Researcher: One tryptophan stands out on this target, sitting in a loop where a binder can cover its broad aromatic face. The target is a SET domain-containing protein-lysine N-methyltransferase from Gammaproteobacteria, perhaps one domain of it. What does the starting minibinder place there?
Target sequence: MHFKVCDCAEIRDTGTAKGRGVFATRQIEQGEIIEISPVVLVQWSELPESLELVVFNWGELTKGPSESAISLGWGSMYNHDNPANVRYAANAASCSMAFSAARLIDAGEELTVNYNESHGDIHSSEDNWFQARGITPI
Starting binder: SNMSREEFAELLAKAFEQISDVDIEILEQYKEQHEEAAEALEEQLEEVQAKEDLDEDDKKLIAMLEIKIEMAEFLVELLQAFIDKKEAQSH

This is the structural model for those sequences.
């Protein structure tokens, strides 16, 4: 099984109420794999409530059984944007998630994902993930 | 984290089988990544909490930082447990 730990980004202050985010430390090419990280699958009923905001919906991403996925990589450290600049996809067979650049990303740009029900794509017609959780988007 | 010792042990037992083929060196890299993230997040939390007057954006930032810190600390604990278990199996 091939995993890739991110070697092209680091935590930095966004200068906004989003706090810290994940920022590119070099130029990242369109389509380049940023990380391929194992996930731990936990039944939603067994997941501590405090962690619900920081896990992925595995059933949605894999079109399979409903479970939460805790990524061992950056995971929820990526801040939300719509459109985002990083795509993510689940691999059910390998129990992993891959994050890839949707476009050329310059050094110093924030890496963002779209947490709406976009199946890991960068653009969604709705932008209400934070409103449903009581967190105001910035 | 807010998880009981019993709940954590049960989660760990199930999770270890799912990641049993992940190299220990990879687990150590993830642990280091989250340790550094937790440290950076905690520094920012301390700075915001030290302000005399917190506005609504400050309160939202605190809530966001606390959630991210909880996840990072949980991952460090989980990854350390995986590393310990793999090391015990090698001998």
């Amino acid at each position: 099984m091939h995993f890739k730990v991110c070697d092209c980004a680091e935590i930095r202050d966004t200068g906004t109420a989003k706090g810290r985010g994940v920022f590119a430390t070099r130029q990242i090419e369109q389509g380049e794999i940023i990380e391929i990280s194992p996930v731990v699958l936990v039944q939603w009923s067994e997941l501590p409530e405090s962690l619900e905001l920081v896990v992925f919906n595995w059933g949605e991403l894999t079109k399979g059984p409903s479970e939460s996925a805790i990524s061992l990589g950056w995971g929820s450290m990526y801040n939300h944007d719509n459109p985002a600049n990083v795509r993510y996809a689940a691999n059910a067979a390998s129990c992993s998630m891959a994050f890839s650049a949707a476009r050329l990303i310059d050094a110093g740009e924030e890496l963002t994902v779209n947490y709406n029900e976009s199946h890991g794509d960068i653009h969604s017609s709705e932008d209400n993930w934070f409103q449903a959780r009581g967190i105001t988007p910035i | 984290s807010n998880m009981s010792r019993e709940e954590f042990a049960e989660l760990l037992a199930k999770a270890f089988e799912q990641i049993s083929d992940v190299d220990i060196e990879i687990l150590e890299q993830y642990k280091e990544q989250h340790e550094e993230a937790a440290e950076a997040l905690e520094e920012q939390l301390e700075e915001v909490q030290a302000k005399e007057d917190l506005d609504e954006d400050d309160k939202k930032l605190i809530a966001m930082l606390e959630i991210k810190i909880e996840m990072a600390e949980f991952l460090v604990e989980l990854l350390q447990a995986f590393i310990d278990k793999k090391e015990a199996q090698s001998h």

Modeller: The tryptophan is the target's Trp74, and the binder's Gln33, on helix 2, packs against it. Nearby, binder Tyr30 covers target Val5, Pro38 and Leu72, while His34 hydrogen-bonds to the backbone of Leu72 and Gly73. On helix 1, Lys14 forms a salt bridge with target Glu46. Helix 3 sets Phe74 on target Leu51 and Ile70. All of this, structures and binding outcomes alike, is computed, and none of it is a laboratory finding. A mutant becomes the incumbent only if it comes out ahead in the prediction; otherwise its edits are dropped.

Researcher: Start at that tryptophan, then: Gln33Phe and His34Leu on helix 2, with Phe74Trp on helix 3?

Modeller: This mutant is a much poorer predicted binder, so the incumbent stays. Phe33 still packs on target Trp74 and adds Gly73, but Leu34 has no polar group to replace the histidine's hydrogen bonds to the target backbone, a likely part of the cost. Trp74 of the binder finds no steady contact, and the Lys14 salt bridge is lost too.

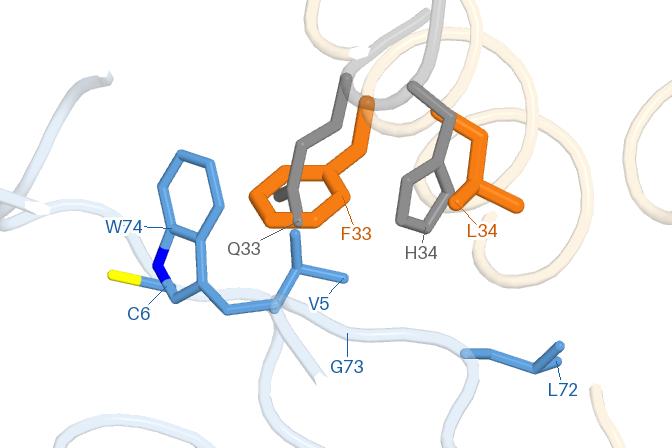
Gln33Phe and His34Leu beside target Leu72, Gly73 and Trp74, with the old side chains gray, the new ones orange and the target blue. Here and below, any dashes link polar atoms that lie close in one sampled model; the text counts only contacts that most of the models share.

Researcher: What about Gln18Ile at the end of helix 1, with Leu61Phe and Leu75Met on helix 3?

Modeller: Predicted binding is reduced. Gln18 packs on target Leu41 and hydrogen-bonds to its backbone; isoleucine cannot make that bond and packs on Cys95 instead. Phe61 trades target Ala17 for Gly19, and Met75 gains Ile70 and Leu72. The three edits came together, so the loss can't be pinned on one.

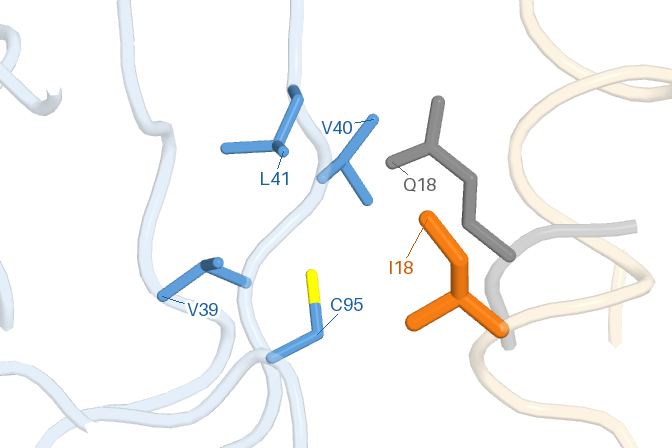
Gln18Ile near target Leu41 and Cys95.

Researcher: Gln18Ile again, now with Ala37Met in the middle of helix 2?

Modeller: By the model, this mutant is neither more nor less likely to bind, and the incumbent remains. Ile18 again gives up the Leu41 hydrogen bond for Cys95. Met37 keeps the alanine's contact with target Ile11 and extends to Trp74 and Met77. Perhaps the longer nonpolar side chain offsets the lost bond.

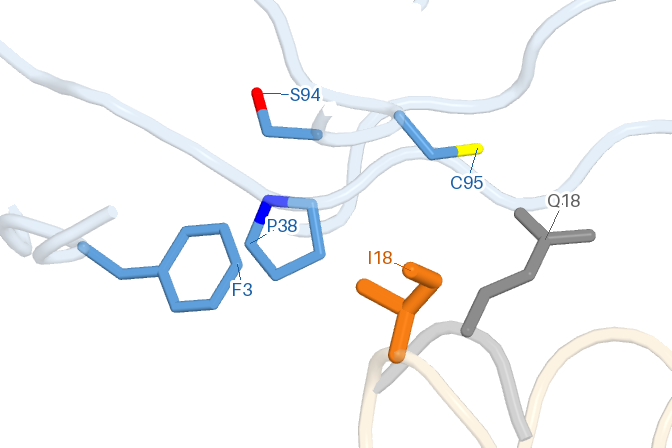
Gln18Ile near target Pro38 and Cys95, with the old binder laid onto the new pose.

Researcher: And valine at three places: Ala15Val on helix 1, Tyr30Val and Gln33Val on helix 2?

Modeller: It falls far behind in the prediction. Val15 still packs on target Val40, and Val33 on Trp74. Position 30 changes most: the tyrosine covers Val5, Ser37, Pro38, Leu72 and Gly73 and hydrogen-bonds to Ser37, whereas valine keeps only Leu72. Valine is smaller and has no hydroxyl, which probably matters here, though the other two edits may contribute.

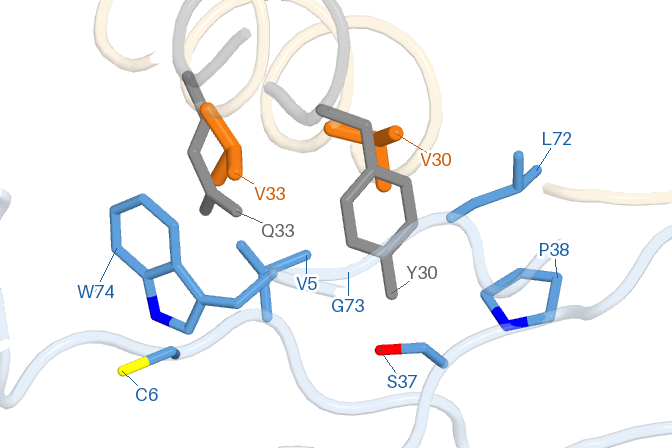
Tyr30Val and Gln33Val beside target Val5, Ser37, Pro38, Leu72 and Trp74.

Researcher: Try Ile26Val on helix 2 with Met64Tyr and Glu70Arg on helix 3.

Modeller: Predicted binding is unchanged, so these edits are dropped. Tyr64 packs on target Trp129 and Phe130, where methionine makes only slight contact. Arg70 keeps the glutamate's packing on Ser50 and Leu51 but not its hydrogen bond to Ser50. Val26 loses a faint touch on Phe3. Gains and losses may simply balance.

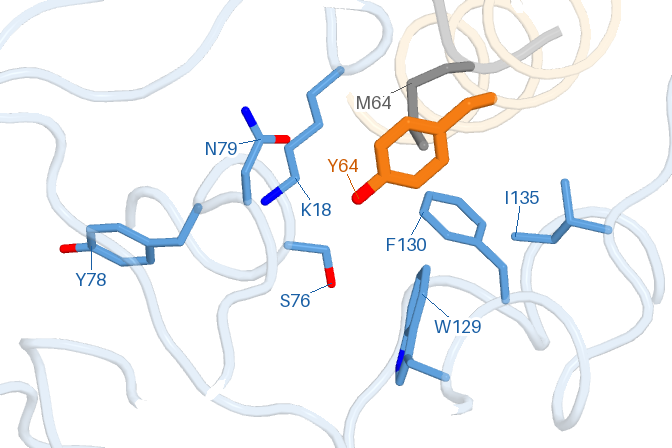
Met64Tyr near target Trp129 and Phe130.

Researcher: Now Ala15Met and Gln18Phe on helix 1, with Phe82Leu near the end of helix 3?

Modeller: There is no real difference from the incumbent in the prediction. Met15 loses the alanine's contact with target Val40, Phe18 moves from Leu41 to Cys95, and Leu82 swaps Val40 for Leu72. Even the Lys14 salt bridge disappears. New contacts elsewhere, such as binder Phe8 on target Pro48, may compensate, but the contacts don't settle it.

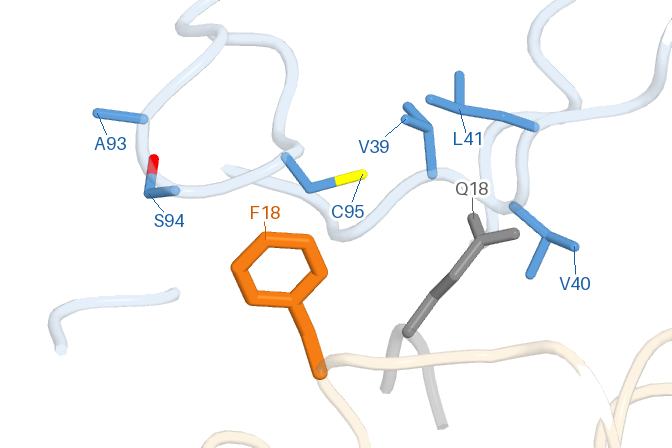
Gln18Phe near target Leu41 and Cys95.

Researcher: Leu27Ser and Ala37His, both on helix 2?

Modeller: Again the model sees about equal binding, and the incumbent holds. Leu27 only grazes target Leu72, so serine gives up little. His37 leaves Ile11 and packs on Met77. Gln33 gains a hydrogen bond to target Trp74, while Gln44 loses the one to the backbone of Arg20. Position 37 seems able to take a polar ring.

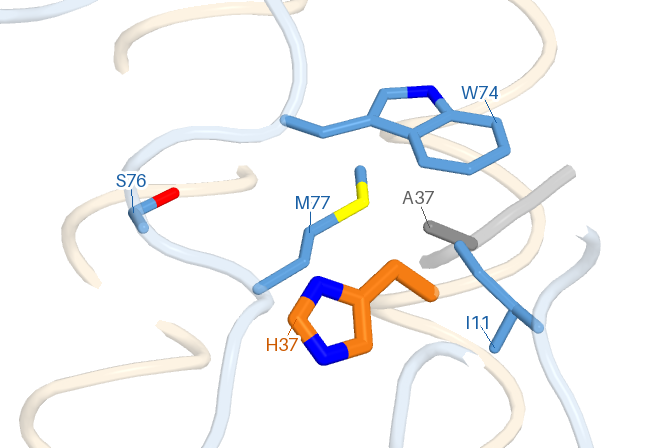
Ala37His near target Ile11, Trp74 and Met77.

Researcher: Gln33Trp on helix 2, with Leu61Asn and Glu70Asp on helix 3?

Modeller: This one is a poorer predicted binder. Trp33 packs on target Trp74, just as glutamine does, so the extra aromatic bulk adds no new partner. Asn61 keeps Ala17 and gains a hydrogen bond to its backbone. Asp70, one carbon shorter than glutamate, probably falls short of Ser50 and Leu51, which it only grazes. Which edit costs most is unresolved.

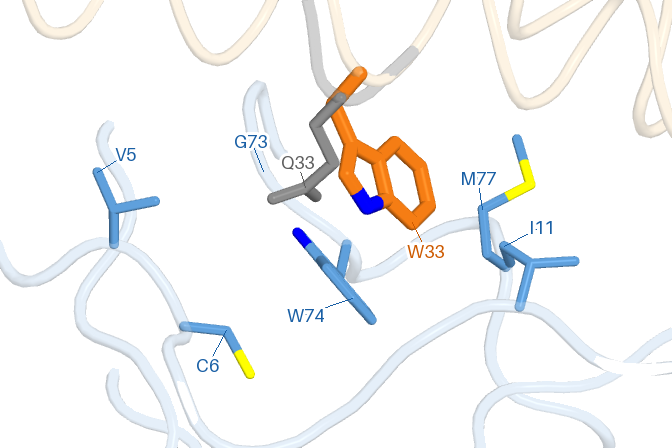
Gln33Trp beside target Trp74.

Researcher: Lys14Asn on helix 1, Gln33Tyr on helix 2 and Met71His on helix 3?

Modeller: The mutant comes out behind in the prediction. Asn14 carries no charge, so the salt bridge with target Glu46 is gone, a plausible part of the loss. Tyr33 does well on paper, packing on Val5 and Trp74 and hydrogen-bonding to the backbone of Cys6. His71 keeps Val54 but drops Ile70.

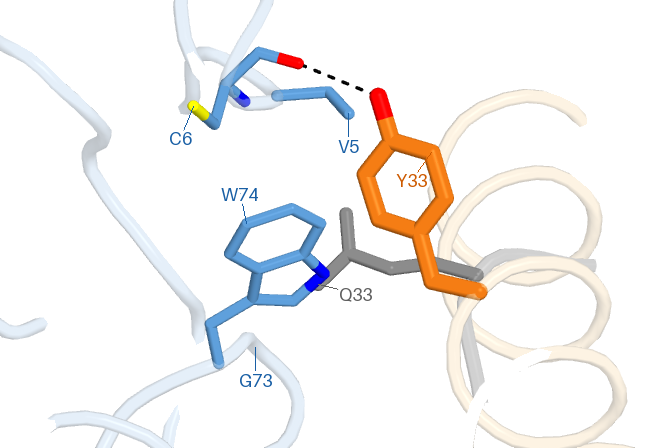
Gln33Tyr beside target Val5, Cys6 and Trp74.

Researcher: Met3Leu in the loop before helix 1, with Leu75Ser on helix 3?

Modeller: It is less likely to bind, by the model. Met3 packs on target Pro48; Leu3 loses that and only brushes Glu46. Ser75 keeps a slight touch on Ile70 but not those on Ser71 and Leu72. Both edits shorten or remove nonpolar reach, which may be the reason.

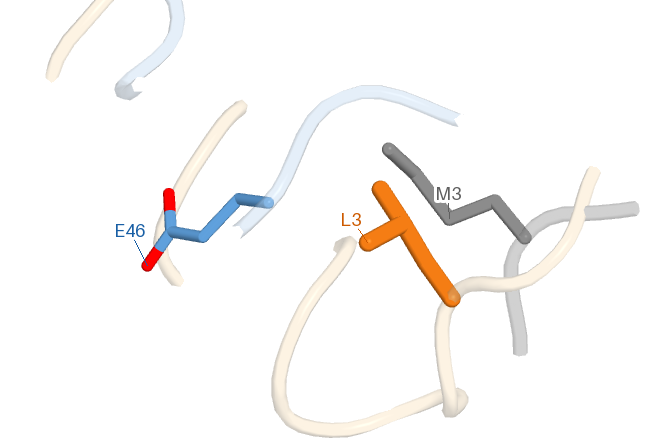
Met3Leu near target Glu46, with the old binder laid onto the new pose.

Researcher: Ala37Val on helix 2 and Asp57Thr at the start of helix 3?

Modeller: Predicted binding stays level, so the incumbent does too. Val37 packs on Ile11, Trp74 and Met77, more than alanine manages. Thr57 loosens its hold on Ala17, and Lys68 loses both Met77 and its hydrogen bond to Asn79. The added packing may pay for those losses.

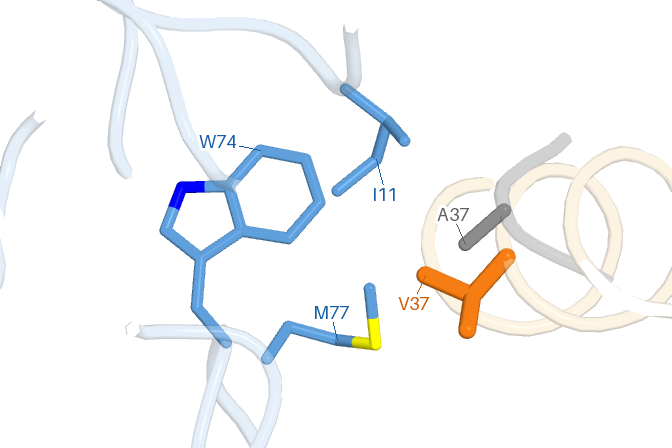
Ala37Val near target Ile11, Trp74 and Met77.

Researcher: Three on helix 3: Lys60Ser, Met71Leu and Leu75Tyr?

Modeller: Predicted binding is sharply reduced. Ser60 loses the lysine's packing and hydrogen bond at target Thr136. Leu71 exchanges Ile70 for Leu53 while holding Val54. Tyr75 gains Val54, Ile70 and a hydrogen bond to the backbone of Ser71, yet His34 loses its bond to Leu72. Perhaps the bulky tyrosine disturbs its neighbours; the contacts alone don't prove it.

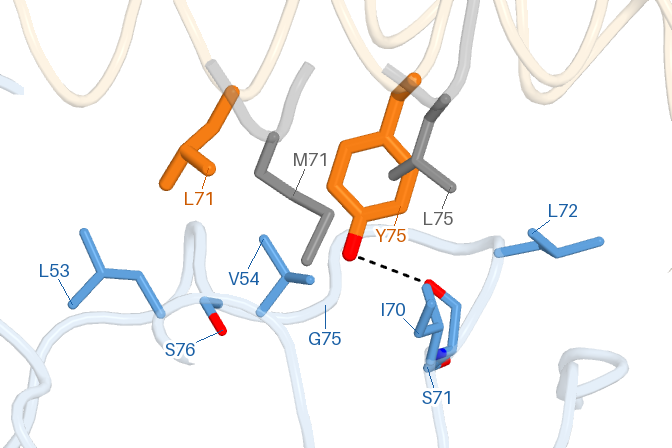
Met71Leu and Leu75Tyr near target Leu53, Val54, Ile70 and Ser71.

Researcher: Glu70Ile, Leu78Phe and Leu79Trp, also on helix 3?

Modeller: No change in predicted binding. Ile70 keeps Ser50 but loses the hydrogen bond and Leu51. Phe78 packs on Val40 and Leu72, which leucine hardly reaches, and Trp79 adds Pro38 and a hydrogen bond to the backbone of Leu72. Against that, Ala15 loses Val40 and Val22 loses Pro38, so the larger aromatics may only replace other contacts.

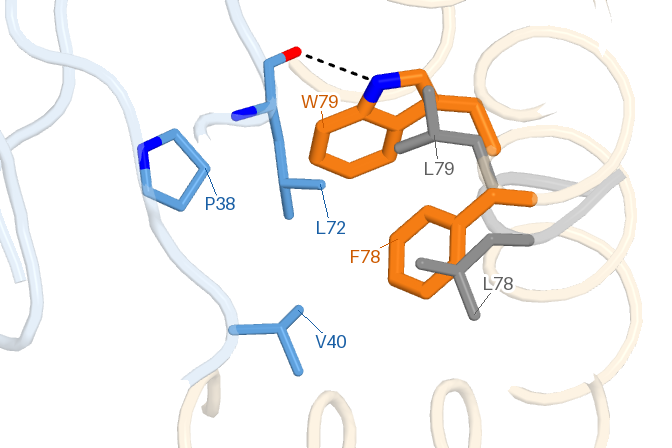
Leu78Phe and Leu79Trp near target Pro38, Val40 and Leu72.

Researcher: Phe74Asn and Leu75Ile, side by side on helix 3?

Modeller: A poorer predicted binder. Phe74 packs on target Leu51 and Ile70; asparagine, small and polar, barely meets Leu51, a likely cause of the drop. Ile75 keeps the same faint touches as leucine on Ile70, Ser71 and Leu72.

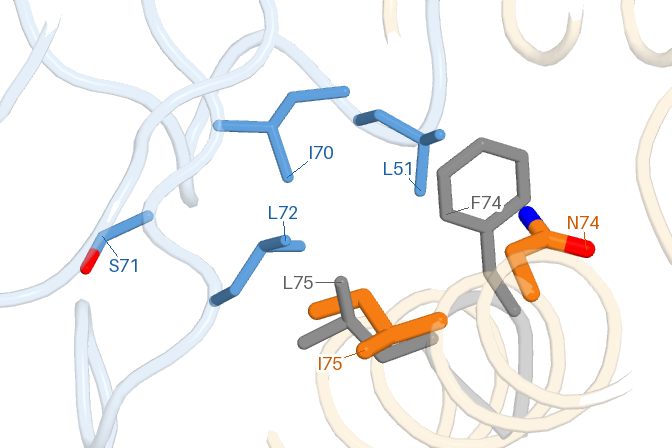
Phe74Asn and Leu75Ile near target Leu51, Ile70 and Leu72.

Researcher: Leu11Ile and Lys14Tyr on helix 1, with Leu79Phe on helix 3?

Modeller: It lands far behind the incumbent in the prediction. Ile11 still packs on Val42, and Phe79 on Leu72. Tyr14 turns to Leu41 and, lacking a positive charge, can't pair with Glu46, which probably hurts. Gln18 also loses its hydrogen bond to Leu41, and Phe74 its contact with Leu51.

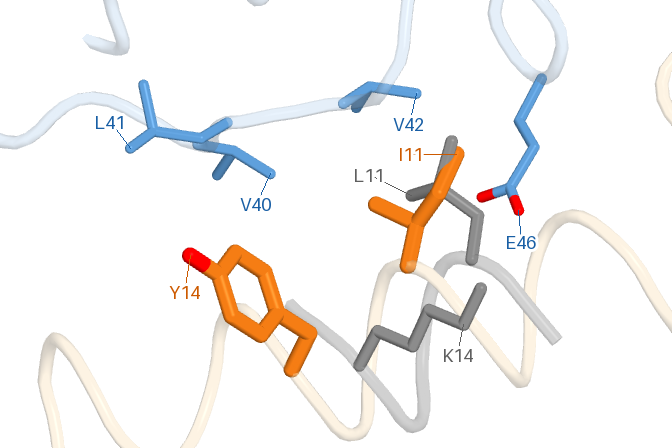
Leu11Ile and Lys14Tyr near target Leu41, Val42 and Glu46.

Researcher: Glu70Ala and Phe82Tyr, both on helix 3?

Modeller: This mutant is a better predicted binder and becomes the incumbent, carrying both edits forward. The local contacts don't explain it: Ala70 touches nothing steadily, Tyr82 only grazes Val40 and Leu72, and Phe74 lets go of Leu51 and Ile70. The gains are on the other side, where Met3 reaches Leu51 and both Glu7 and Leu11 pack on Pro48.

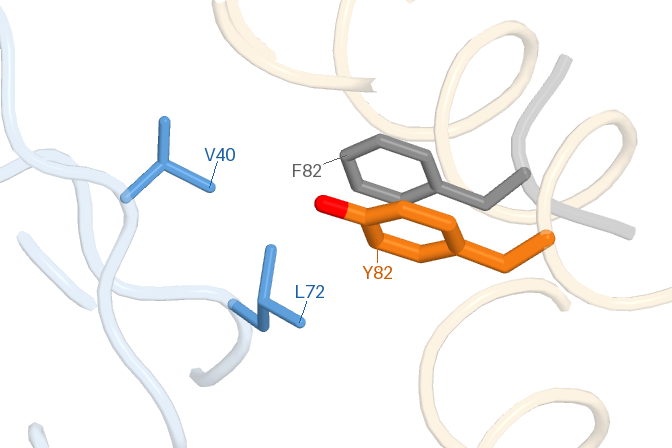
Phe82Tyr near target Val40 and Leu72.

Researcher: On that new incumbent, Glu7Leu and Ala15Ile on helix 1, with Leu78His on helix 3?

Modeller: Predicted binding is reduced, so the Glu70Ala, Phe82Tyr design remains the incumbent. Leu7 loses Pro48, and His78 loses its slight touch on Val40 and Leu72. Ile15 keeps Val40 and adds Val42, but Met3 gives up Pro48 and Leu51, and Leu11 gives up Val42. The larger isoleucine may crowd helix 1, though three edits are mixed here.

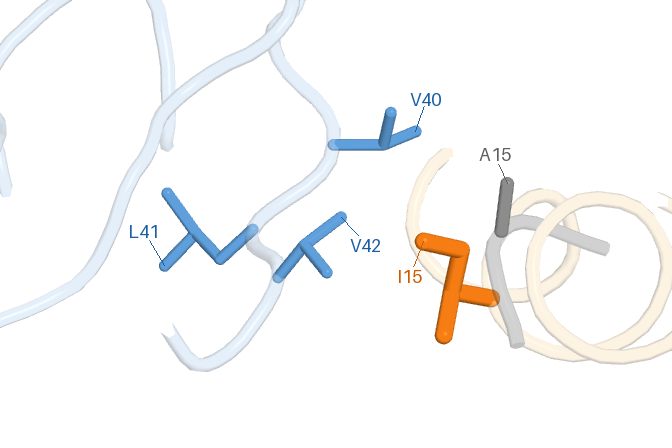
Ala15Ile near target Val40 and Val42.

Researcher: Gln44Asp on helix 2, with Lys60Ser and Ile67Ala on helix 3?

Modeller: It comes out ahead in the prediction, and all three edits are carried into the new incumbent. Asp44 replaces a hydrogen bond to the backbone of target Arg20 with a salt bridge to that arginine, a sensible match of opposite charges. Ser60 packs on Ile135 and Thr136 and hydrogen-bonds to the backbone of Thr136, where lysine only grazes Ile138. Ala67, though smaller, still packs on Leu53 and Val54. The edits' separate shares are unknown.

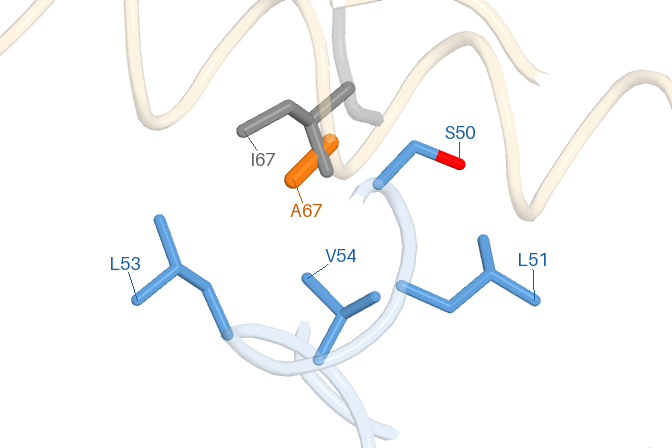
Ile67Ala near target Leu53 and Val54.

Researcher: Which design is the overall best, and what separates it from the start?

Modeller: It is this last incumbent, a better predicted binder than the start, with Gln44Asp, Lys60Ser, Ile67Ala, Glu70Ala and Phe82Tyr.
Final binder: SNMSREEFAELLAKAFEQISDVDIEILEQYKEQHEEAAEALEEDLEEVQAKEDLDEDDKSLIAMLEAKIAMAEFLVELLQAYIDKKEAQSH

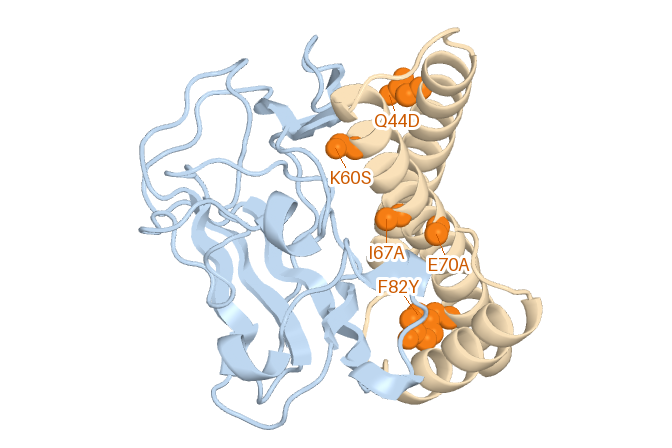
The whole final complex, target pale blue and binder pale orange, with the side chains that differ from the start as orange spheres.

Researcher: So what does this target want from a binder?

Modeller: The predictions favor a polar, mid-sized residue on target Trp74: Phe, Val, Trp and Tyr at binder position 33 all fall behind Gln, though always alongside other edits. They favor keeping Tyr30 across Val5, Pro38 and Leu72, and His34 on the backbone of Leu72 and Gly73; each was changed only once, in a mutant that did much worse.

Charge suits two places. An acid at 44 can pair with Arg20, and a lysine at 14 with Glu46. Both replacements of Lys14 do worse, although one mutant loses that salt bridge and holds level.

Along helix 3, leave Leu75 alone: Met, Ser, Tyr and Ile all come with losses. Keep Met71 on the nonpolar patch of Val54 and Ile70. Small residues serve at 67 and 70, and the hydrogen bond from Glu70 to Ser50 looks dispensable. Ser60 depends on its company, appearing in both a much poorer mutant and the best one.

Positions 18 and 37 are forgiving, so they promise little. Avoid branched bulk at 15, where Val and Ile both sit in poorer mutants while Met is tolerated. Since every mutant combines edits, single changes would be the fairest next test of each lesson.